A tryptophan on a β-strand, with acidic residues close by along the chain, is the landmark of this site on uroporphyrin-III methyltransferase from Bacteroidota. The binder was a 122-residue nanobody, and each variant was made from the running best and compared with it. All structures and binding outcomes here were computed, and none was measured.

Target sequence: MSNITLKRIYDHKKPDDTYRILVDRVWPRGLKKSEIFLDEWNREVTPSVKIRKWFDHQESRFKEFTKLYTEELKQKEEELNRLRSIAKTKKVTLLYGAKDPQINHAVILRDVLTKLI

Starting nanobody: EVQLVESGGGVVQPGGSLRLSCAASGFTVDDYPMYWYRQAAGIERELIASINDGGFINYVDSVKGRFTISRDNSENTMYLQMNSLRAEDTGLYYCAALVPPPGRPGVQVEYWGQGTLVTVSS

A model of the two together, with the target as the first chain:
Amino acid sequence: MSNITLKRIYDHKKPDDTYRILVDRVWPRGLKKSEIFLDEWNREVTPSVKIRKWFDHQESRFKEFTKLYTEELKQKEEELNRLRSIAKTKKVTLLYGAKDPQINHAVILRDVLTKLI
Amino acid sequence: EVQLVESGGGVVQPGGSLRLSCAASGFTVDDYPMYWYRQAAGIERELIASINDGGFINYVDSVKGRFTISRDNSENTMYLQMNSLRAEDTGLYYCAALVPPPGRPGVQVEYWGQGTLVTVSS
């Protein structure tokens, strides 16, 4: 159903016929722009520095992090709706830098964009 | 409105030089990452040079040492100086920039020029 997929940016650098959005606040460490194709770099929908630092990629904190980040995203409705509109007509790839493909903010963002949560 | 306009392409002999220009409007060239791409016939567009908002420059190996990227704030223009040109450098050259759309400062979207043709032939 969803036209939104998740891919780790370090492993998925080239154009792939999707609208490619980097959803990390800071440019991924060790990655040269010459290696990466992006349609968009969107920092507006990323978690605040405060909750990202508190989460610190700890699996035990992920449930509470999900609640905090989902609450922050309620204040970004206009931007979320813009991304949803793109996803209606194009396949969208959310690119993230985190190593864990399940315990990261992009999973939460996709779920919010597709209204699973 | 963000616009990028390339110029300076033309026909040149192998070993020759060209200087491409990318005139920008709607943003300041030093404030955002900018790129040169080229596309030869039948081949997908390739990134050949970049300069980021901190001034870090990168080149692909095939042009390193022969091409030089620069920016001039007084003209709001990015340049590509191309020396020691070879037949394989023939193609359509595009500039691009990753720039916020109006009213969305936390978002950057890639904008493209229309391209300028470089032909290297004897």
């Amino acid at each position: 159903m969803s036209n939104i997929t998740l891919k780790r940016i370090y492993d998925h650098k080239k154009p792939d016929d999707t609208y490619r959005i980097l959803v990390d606040r800071v440019w991924p460490r060790g990655l040269k722009k010459s290696e990466i194709f992006l349609d968009e770099w969107n920092r507006e929908v990323t978690p605040s520095v405060k909750i990202r630092k508190w989460f610190d990629h700890q699996e035990s904190r992920f449930k509470e992090f999900t609640k905090l980040y989902t609450e922050e995203l309620k204040q970004k409705e206009e931007e979320l709706n813009r991304l949803r509109s793109i996803a209606k007509t194009k396949k969208v790839t959310l690119l993230y830098g985190a190593k864990d493909p399940q315990i990261n903010h992009a999973v939460i963002l996709r779920d919010v964009l597709t209204k699973l949560i | 409105e963000v616009q990028l306009v390339e110029s300076g392409g033309g026909v040149v002999q192998p070993g020759g030089s060209l200087r491409l220009s990318c005139a920008a409007s709607g943003f300041t060239v030093d404030d955002y990452p900018m790129y040169w791409y080229r596309q030869a016939a039948g081949i997908e567009r390739e990134l050949i040079a970049s300069i980021n908002d901190g001034g870090f420059i990168n080149y692909v190996d095939s042009v390193k040492g022969r091409f030089t990227i620069s920016r001039d704030n007084s003209e709001n223009t990015m340049y590509l100086q191309m020396n020691s040109l070879r037949a394989e450098d023939t193609g359509l050259y595009y500039c691009a920039a990753l720039v916020p759309p109006p009213g969305r400062p936390g978002v950057q979207v890639e904008y493209w020029g229309q391209g300028t043709l470089v032909t290297v032939s004897s």

Numbering runs sequentially along each chain and follows no antibody scheme. In the starting model, the nanobody's CDR3 lay alongside the target strand containing that tryptophan, W41. Binder G106, Q108 and E110 made backbone hydrogen bonds along target D39 to E44, and binder R104 formed a salt bridge with target E79. Residues from CDR1, CDR2 and the framework rested against target K33 and S34 in a nearby helix.

## Variant 1: N58Y

The CDR2 replacement N58Y lowered predicted affinity. The asparagine had rested against target S34. A tyrosine ring may have been too bulky there, but the variant had no reliable pose in which to check that, and the starting design remained the running best.

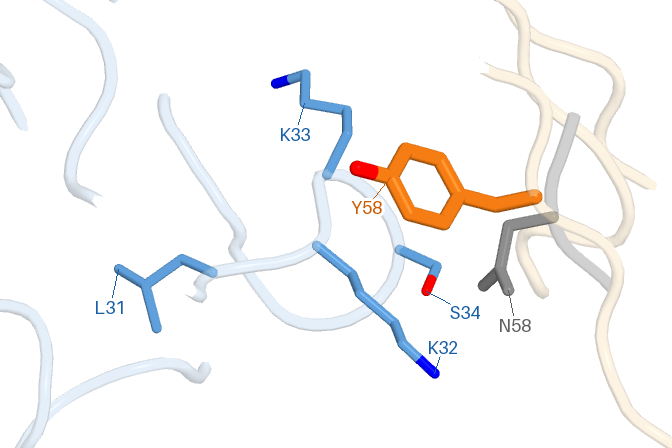
N58Y beside target K32, K33 and S34, with the old side chain in gray, the new one in orange and target residues in blue. Only one of the repeated predictions is pictured each time, with dashes for its possible hydrogen bonds; some don't hold up in repeat predictions, and the text doesn't count them.

## Variant 2: E110L

With E110L in CDR3, predicted affinity rose sharply, and this variant became the running best. The glutamate had offered only a backbone hydrogen bond to target D39. Leucine kept that bond and also packed against target F37 and D39. It probably helped in two ways, by removing a negative charge beside an aspartate and by giving the phenylalanine a nonpolar partner.

The wider interface shifted too. Binder D53 gained a salt bridge with target K33, binder S50 met target S34, and the binder's E44 came near the similarly charged target D17. Binder Y35 left target K33, and binder G106 lost its backbone bond to target E44.

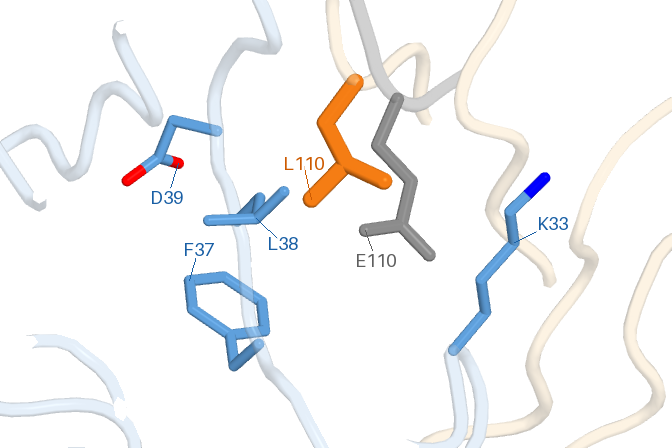
E110L with target F37, L38 and D39.

## Variant 3: V107T

Predicted affinity was much lower with V107T, also in CDR3. Valine had lain against target E40, N42 and E44. Threonine still touched the first two and made hydrogen bonds to target N42 and E79. Nearby, binder G106 gained a hydrogen bond to target E44, while binder Q108 lost one to target R43.

The two side chains are nearly the same shape, so polarity is the likely cause. A hydroxyl must shed water to enter an interface, and its new hydrogen bonds do not always repay that cost.

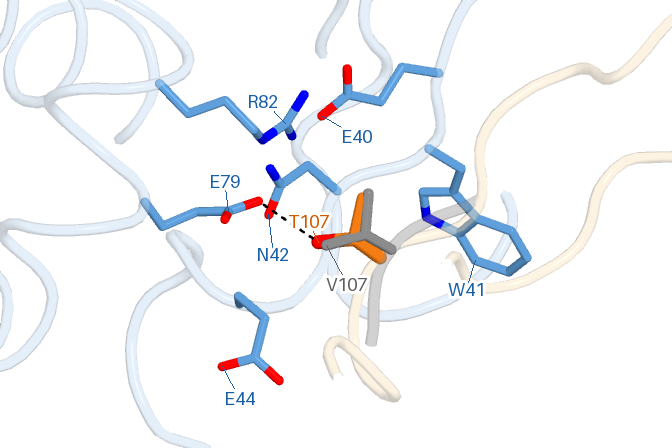
V107T among target E40, N42, E44 and E79.

## Variant 4: R104A and V107L

When R104A and V107L were made together, predicted affinity fell. Alanine gave up the arginine's salt bridge with target E79 and found no lasting contact. Leucine touched target E40, N42 and R82, and binder Q108 again lost its bond to target R43. The missing salt bridge was a plausible cause, though this variant alone could not separate the two replacements.

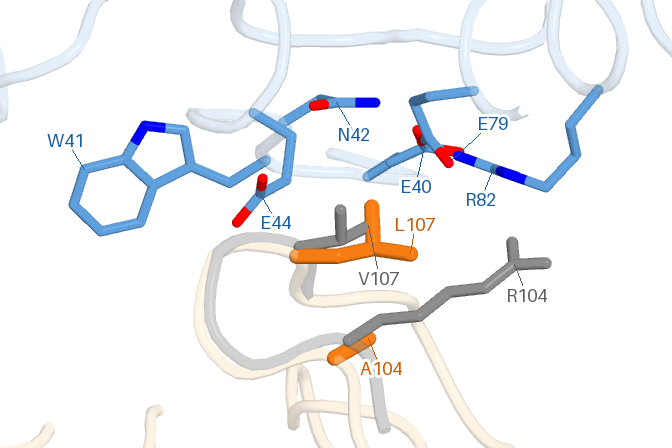
R104A and V107L with target E40, N42, E79 and R82.

## Variant 5: D53T and L98D

Pairing D53T in CDR2 with L98D in CDR3 brought a steep fall in predicted affinity, and the complex could not be placed with confidence. D53T removed the charge that had paired with target K33. L98D put a carboxylate where leucine had grazed target L38, D39 and E40, two of them acidic. Lost attraction, added repulsion or both could have been responsible.

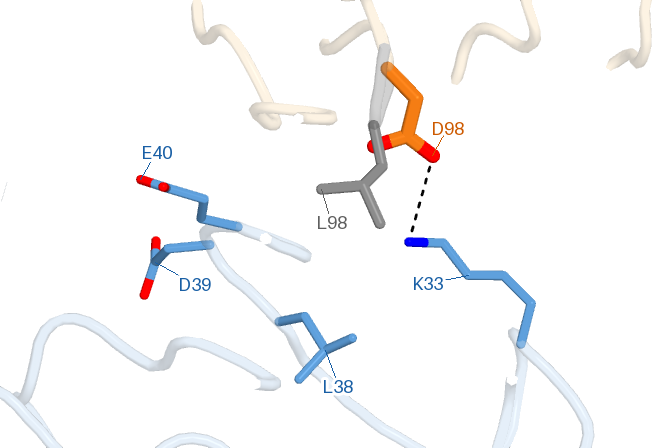
L98D near target L38, D39 and E40.

## Variant 6: Q108Y

The CDR3 replacement Q108Y gave lower predicted affinity. Like glutamine, tyrosine lay against target W41 and paired with its backbone, but it made no hydrogen bond to target R43. An aromatic ring beside the tryptophan apparently did not make up for losing a flexible, polar amide.

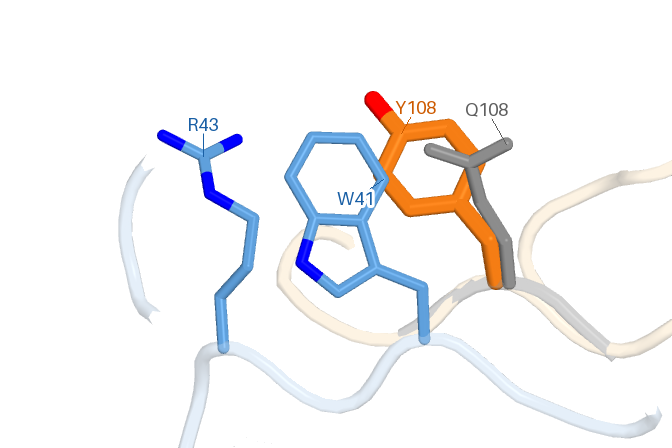
Q108Y beside target W41 and R43.

## Variant 7: V107L

On its own, V107L left predicted affinity about level, and the running best kept its valine. Leucine held the contacts with target E40 and N42 but not E44, which instead formed a salt bridge with binder R104.

This result pointed to R104A as the costly half of variant 4. The bond from binder Q108 to target R43 also disappeared here, so its loss did not always carry a net penalty.

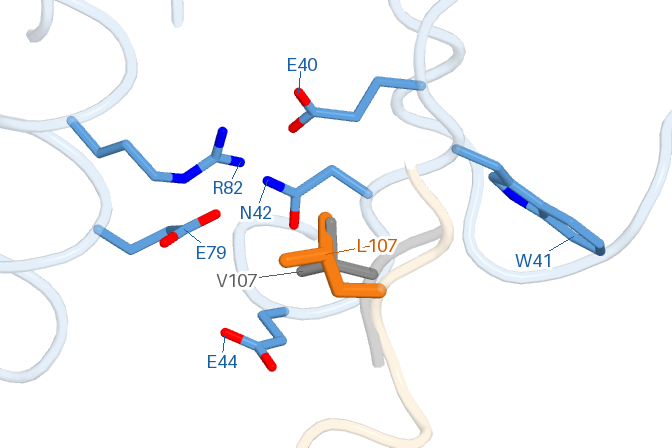
V107L among target E40, N42 and E44.

## Variant 8: V107Y

Predicted affinity fell a long way with V107Y. The ring touched target E40 and N42 and reached on to E79 and R82. Binder G106 regained a backbone bond with target E44, but binder Q108 lost both its packing against target W41 and its bond to target R43. The large side chain seems to have won its extra contacts by disturbing its neighbour.

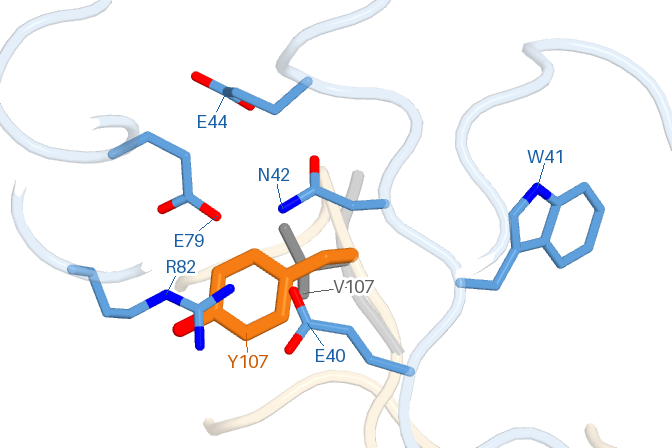
V107Y with target E40, W41, N42, E79 and R82.

## Variant 9: N52A

Predicted affinity was higher with N52A in CDR2, which joined E110L in the running best. Both asparagine and alanine only brushed target K33 and S34, so the contacts did not explain the gain. Removing a polar group that had no partner on the target is one possible reason.

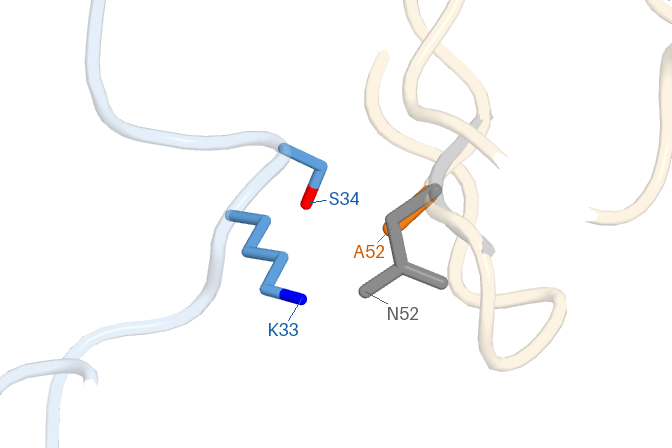
N52A beside target K33 and S34.

## Variant 10: D53Y and G106E

The combination of D53Y and G106E had far lower predicted affinity and no dependable pose. Tyrosine could not reproduce the aspartate's salt bridge with target K33. The glycine had paired with the backbone of target R43, and glutamate there would restrict the loop while adding negative charge near target E44. Neither replacement could be singled out.

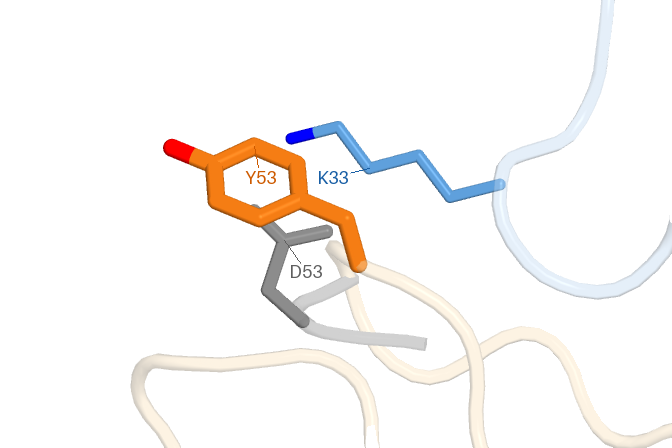
D53Y near target K33, with the variant laid onto the earlier design's pose.

## Variant 11: R104D

R104D made predicted affinity fall steeply and left the binding geometry uncertain. Arginine had bridged to target E79 and leaned against target R82 despite their shared positive charge. Aspartate is much shorter and would tend to repel E79. As with alanine, the likeliest reading is that this position benefited from a long, positive side chain.

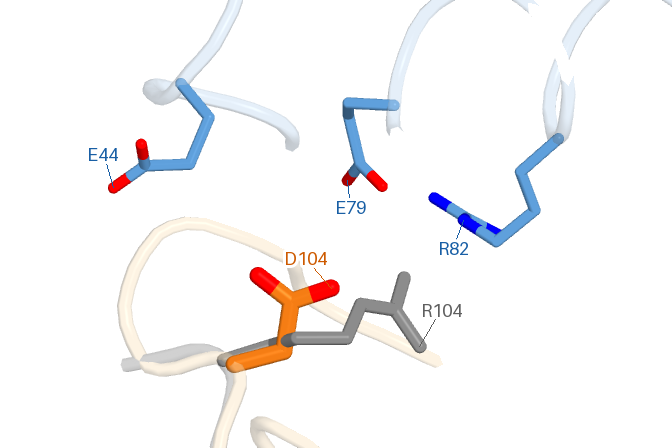
R104D near target E44, E79 and R82, with the variant superimposed on the earlier design's pose.

## Variant 12: S50L

With S50L in CDR2, predicted affinity came out lower. Serine had touched target S34 and made a hydrogen bond to its backbone. Leucine preserved only the packing, and binder P33 lost contact with target K33. A small hydroxyl side chain appeared to suit this helix better than a larger hydrocarbon.

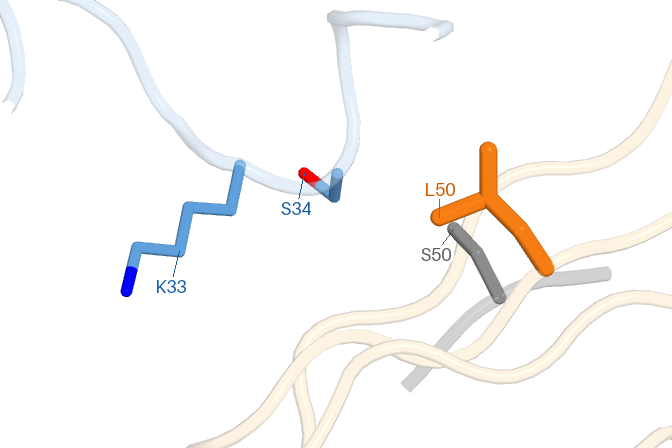
S50L beside target K33 and S34.

## Variant 13: Q108V

Predicted affinity fell with Q108V. Valine retained the backbone bond and packing with target W41 but had no polar group to offer target R43. This matched the tyrosine result, although glutamine's length and shape may have mattered as well as its hydrogen bond.

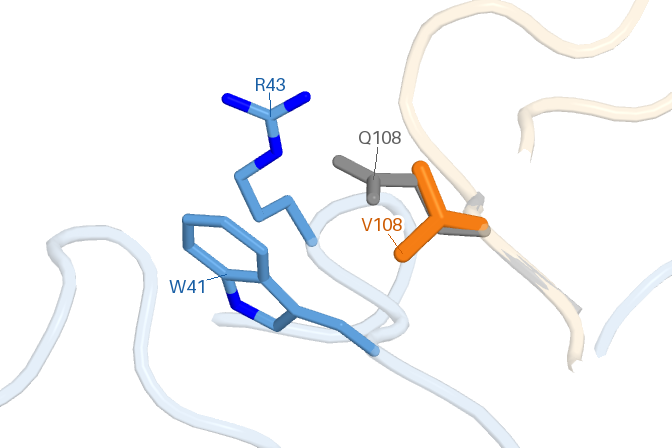
Q108V with target W41 and R43.

## Variant 14: Q108K

At the same position, Q108K gave a much lower predicted affinity. No trustworthy pose emerged, so the lysine's contacts were unknown. Glutamine had been within bonding distance of target R43, and repulsion between two positive charges could explain why lysine fared worse than either neutral replacement.

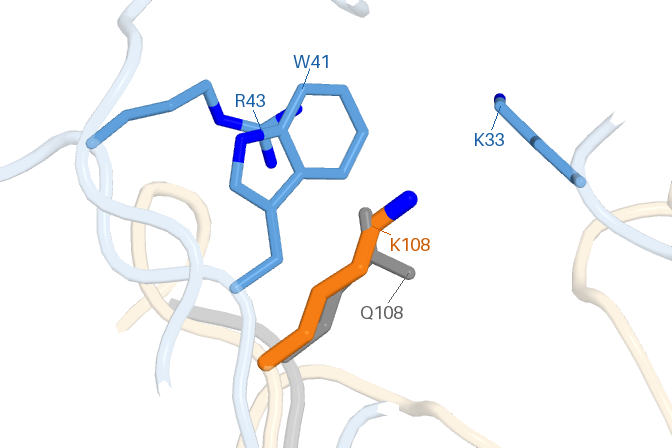
Q108K near target W41 and R43, with the variant overlaid on the earlier design's pose.

## Variant 15: R104S and L110A

Together, R104S and L110A lowered predicted affinity greatly. Serine lost the arginine's contacts with target E79 and R82. Alanine stayed paired with target D39 but no longer reached F37. Other contacts rearranged, with binder W112 meeting target F37 and binder S50 losing its hydrogen bond to target S34. Both replacements removed interactions that had looked useful, so their shares of the loss were unclear.

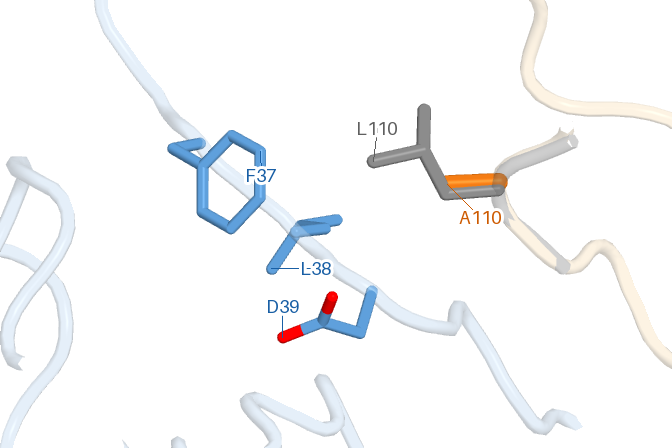
L110A beside target F37, L38 and D39.

## Variant 16: L110P

Predicted affinity was far lower after L110P, and the model settled on no convincing arrangement. Leucine had covered target F37 while pairing with the backbone of target D39. Proline lacks an amide hydrogen and constrains the chain, so it probably disrupted the backbone pairing as well as the packing.

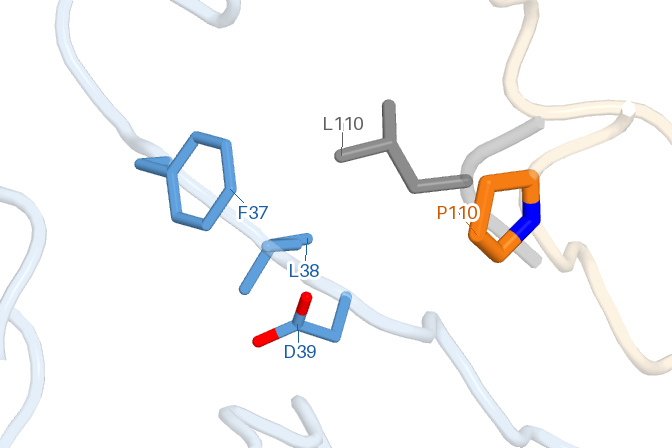
L110P with target F37, L38 and D39.

## Variant 17: P33I and F56G

With P33I in CDR1 and F56G in CDR2, predicted affinity rose, and both were carried forward. Isoleucine lay against target K33 as proline had, and glycine, like phenylalanine, made only marginal contact with target S34.

The clearer changes lay elsewhere. Binder Y35 gained a hydrogen bond to the backbone of target I36 and packed against target F37, and binder L47 met target P15. Meanwhile, binder S50 stopped packing against target S34, and binder Q108 lost its bond to target R43. The nanobody may have settled more snugly around F37, but neither replacement was tested alone.

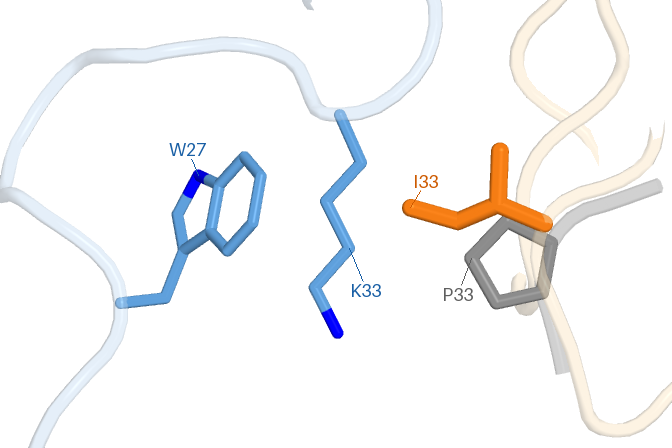
P33I with target W27 and K33.

## The best design

Variant 17 was the best overall. It carried P33I, N52A, F56G and E110L, had a confidently modelled interface, and was far higher in predicted affinity than the start.

Final nanobody: EVQLVESGGGVVQPGGSLRLSCAASGFTVDDYIMYWYRQAAGIERELIASIADGGGINYVDSVKGRFTISRDNSENTMYLQMNSLRAEDTGLYYCAALVPPPGRPGVQVLYWGQGTLVTVSS

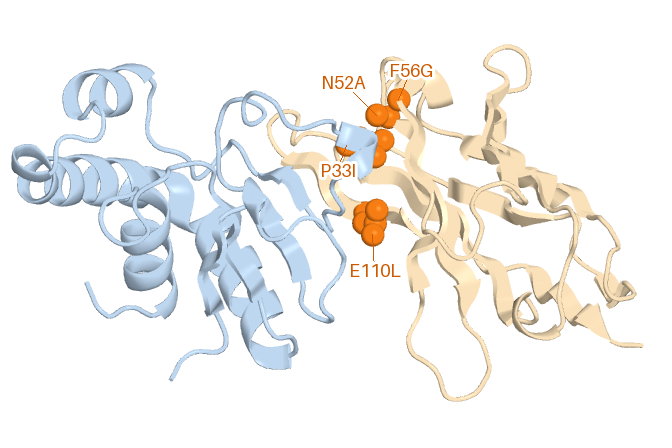
The final complex, with the target in pale blue, the binder in pale orange and the side chains that differ from the start as orange spheres.

## What this target wants from a binder

The predictions favored a CDR3 whose backbone paired with target D39, W41 and R43 through binder positions 110, 108 and 106. The clearest gain came from a hydrophobic leucine at 110 against target F37, a ring that binder Y35, Y37 and L47 also touched in the final model. Position 108 did best with neutral, polar glutamine, 107 with aliphatic valine or leucine, and 104 with an arginine that could reach target E79.

Against target K33 and S34, the predictions favored small CDR2 side chains, namely serine at 50 and alanine at 52. The best design also had an aspartate at 53 paired with target K33, isoleucine at 33, leucine at 98 and glycines at 56 and 106, though these positions were only changed in double replacements.

The models argued against proline in the paired backbone, a hydroxyl or aromatic side chain at 107, and extra bulk at 50 or 58. They also disfavored side chains that shared the charge of their target partner, such as an acid at 104 or 110 or a lysine at 108.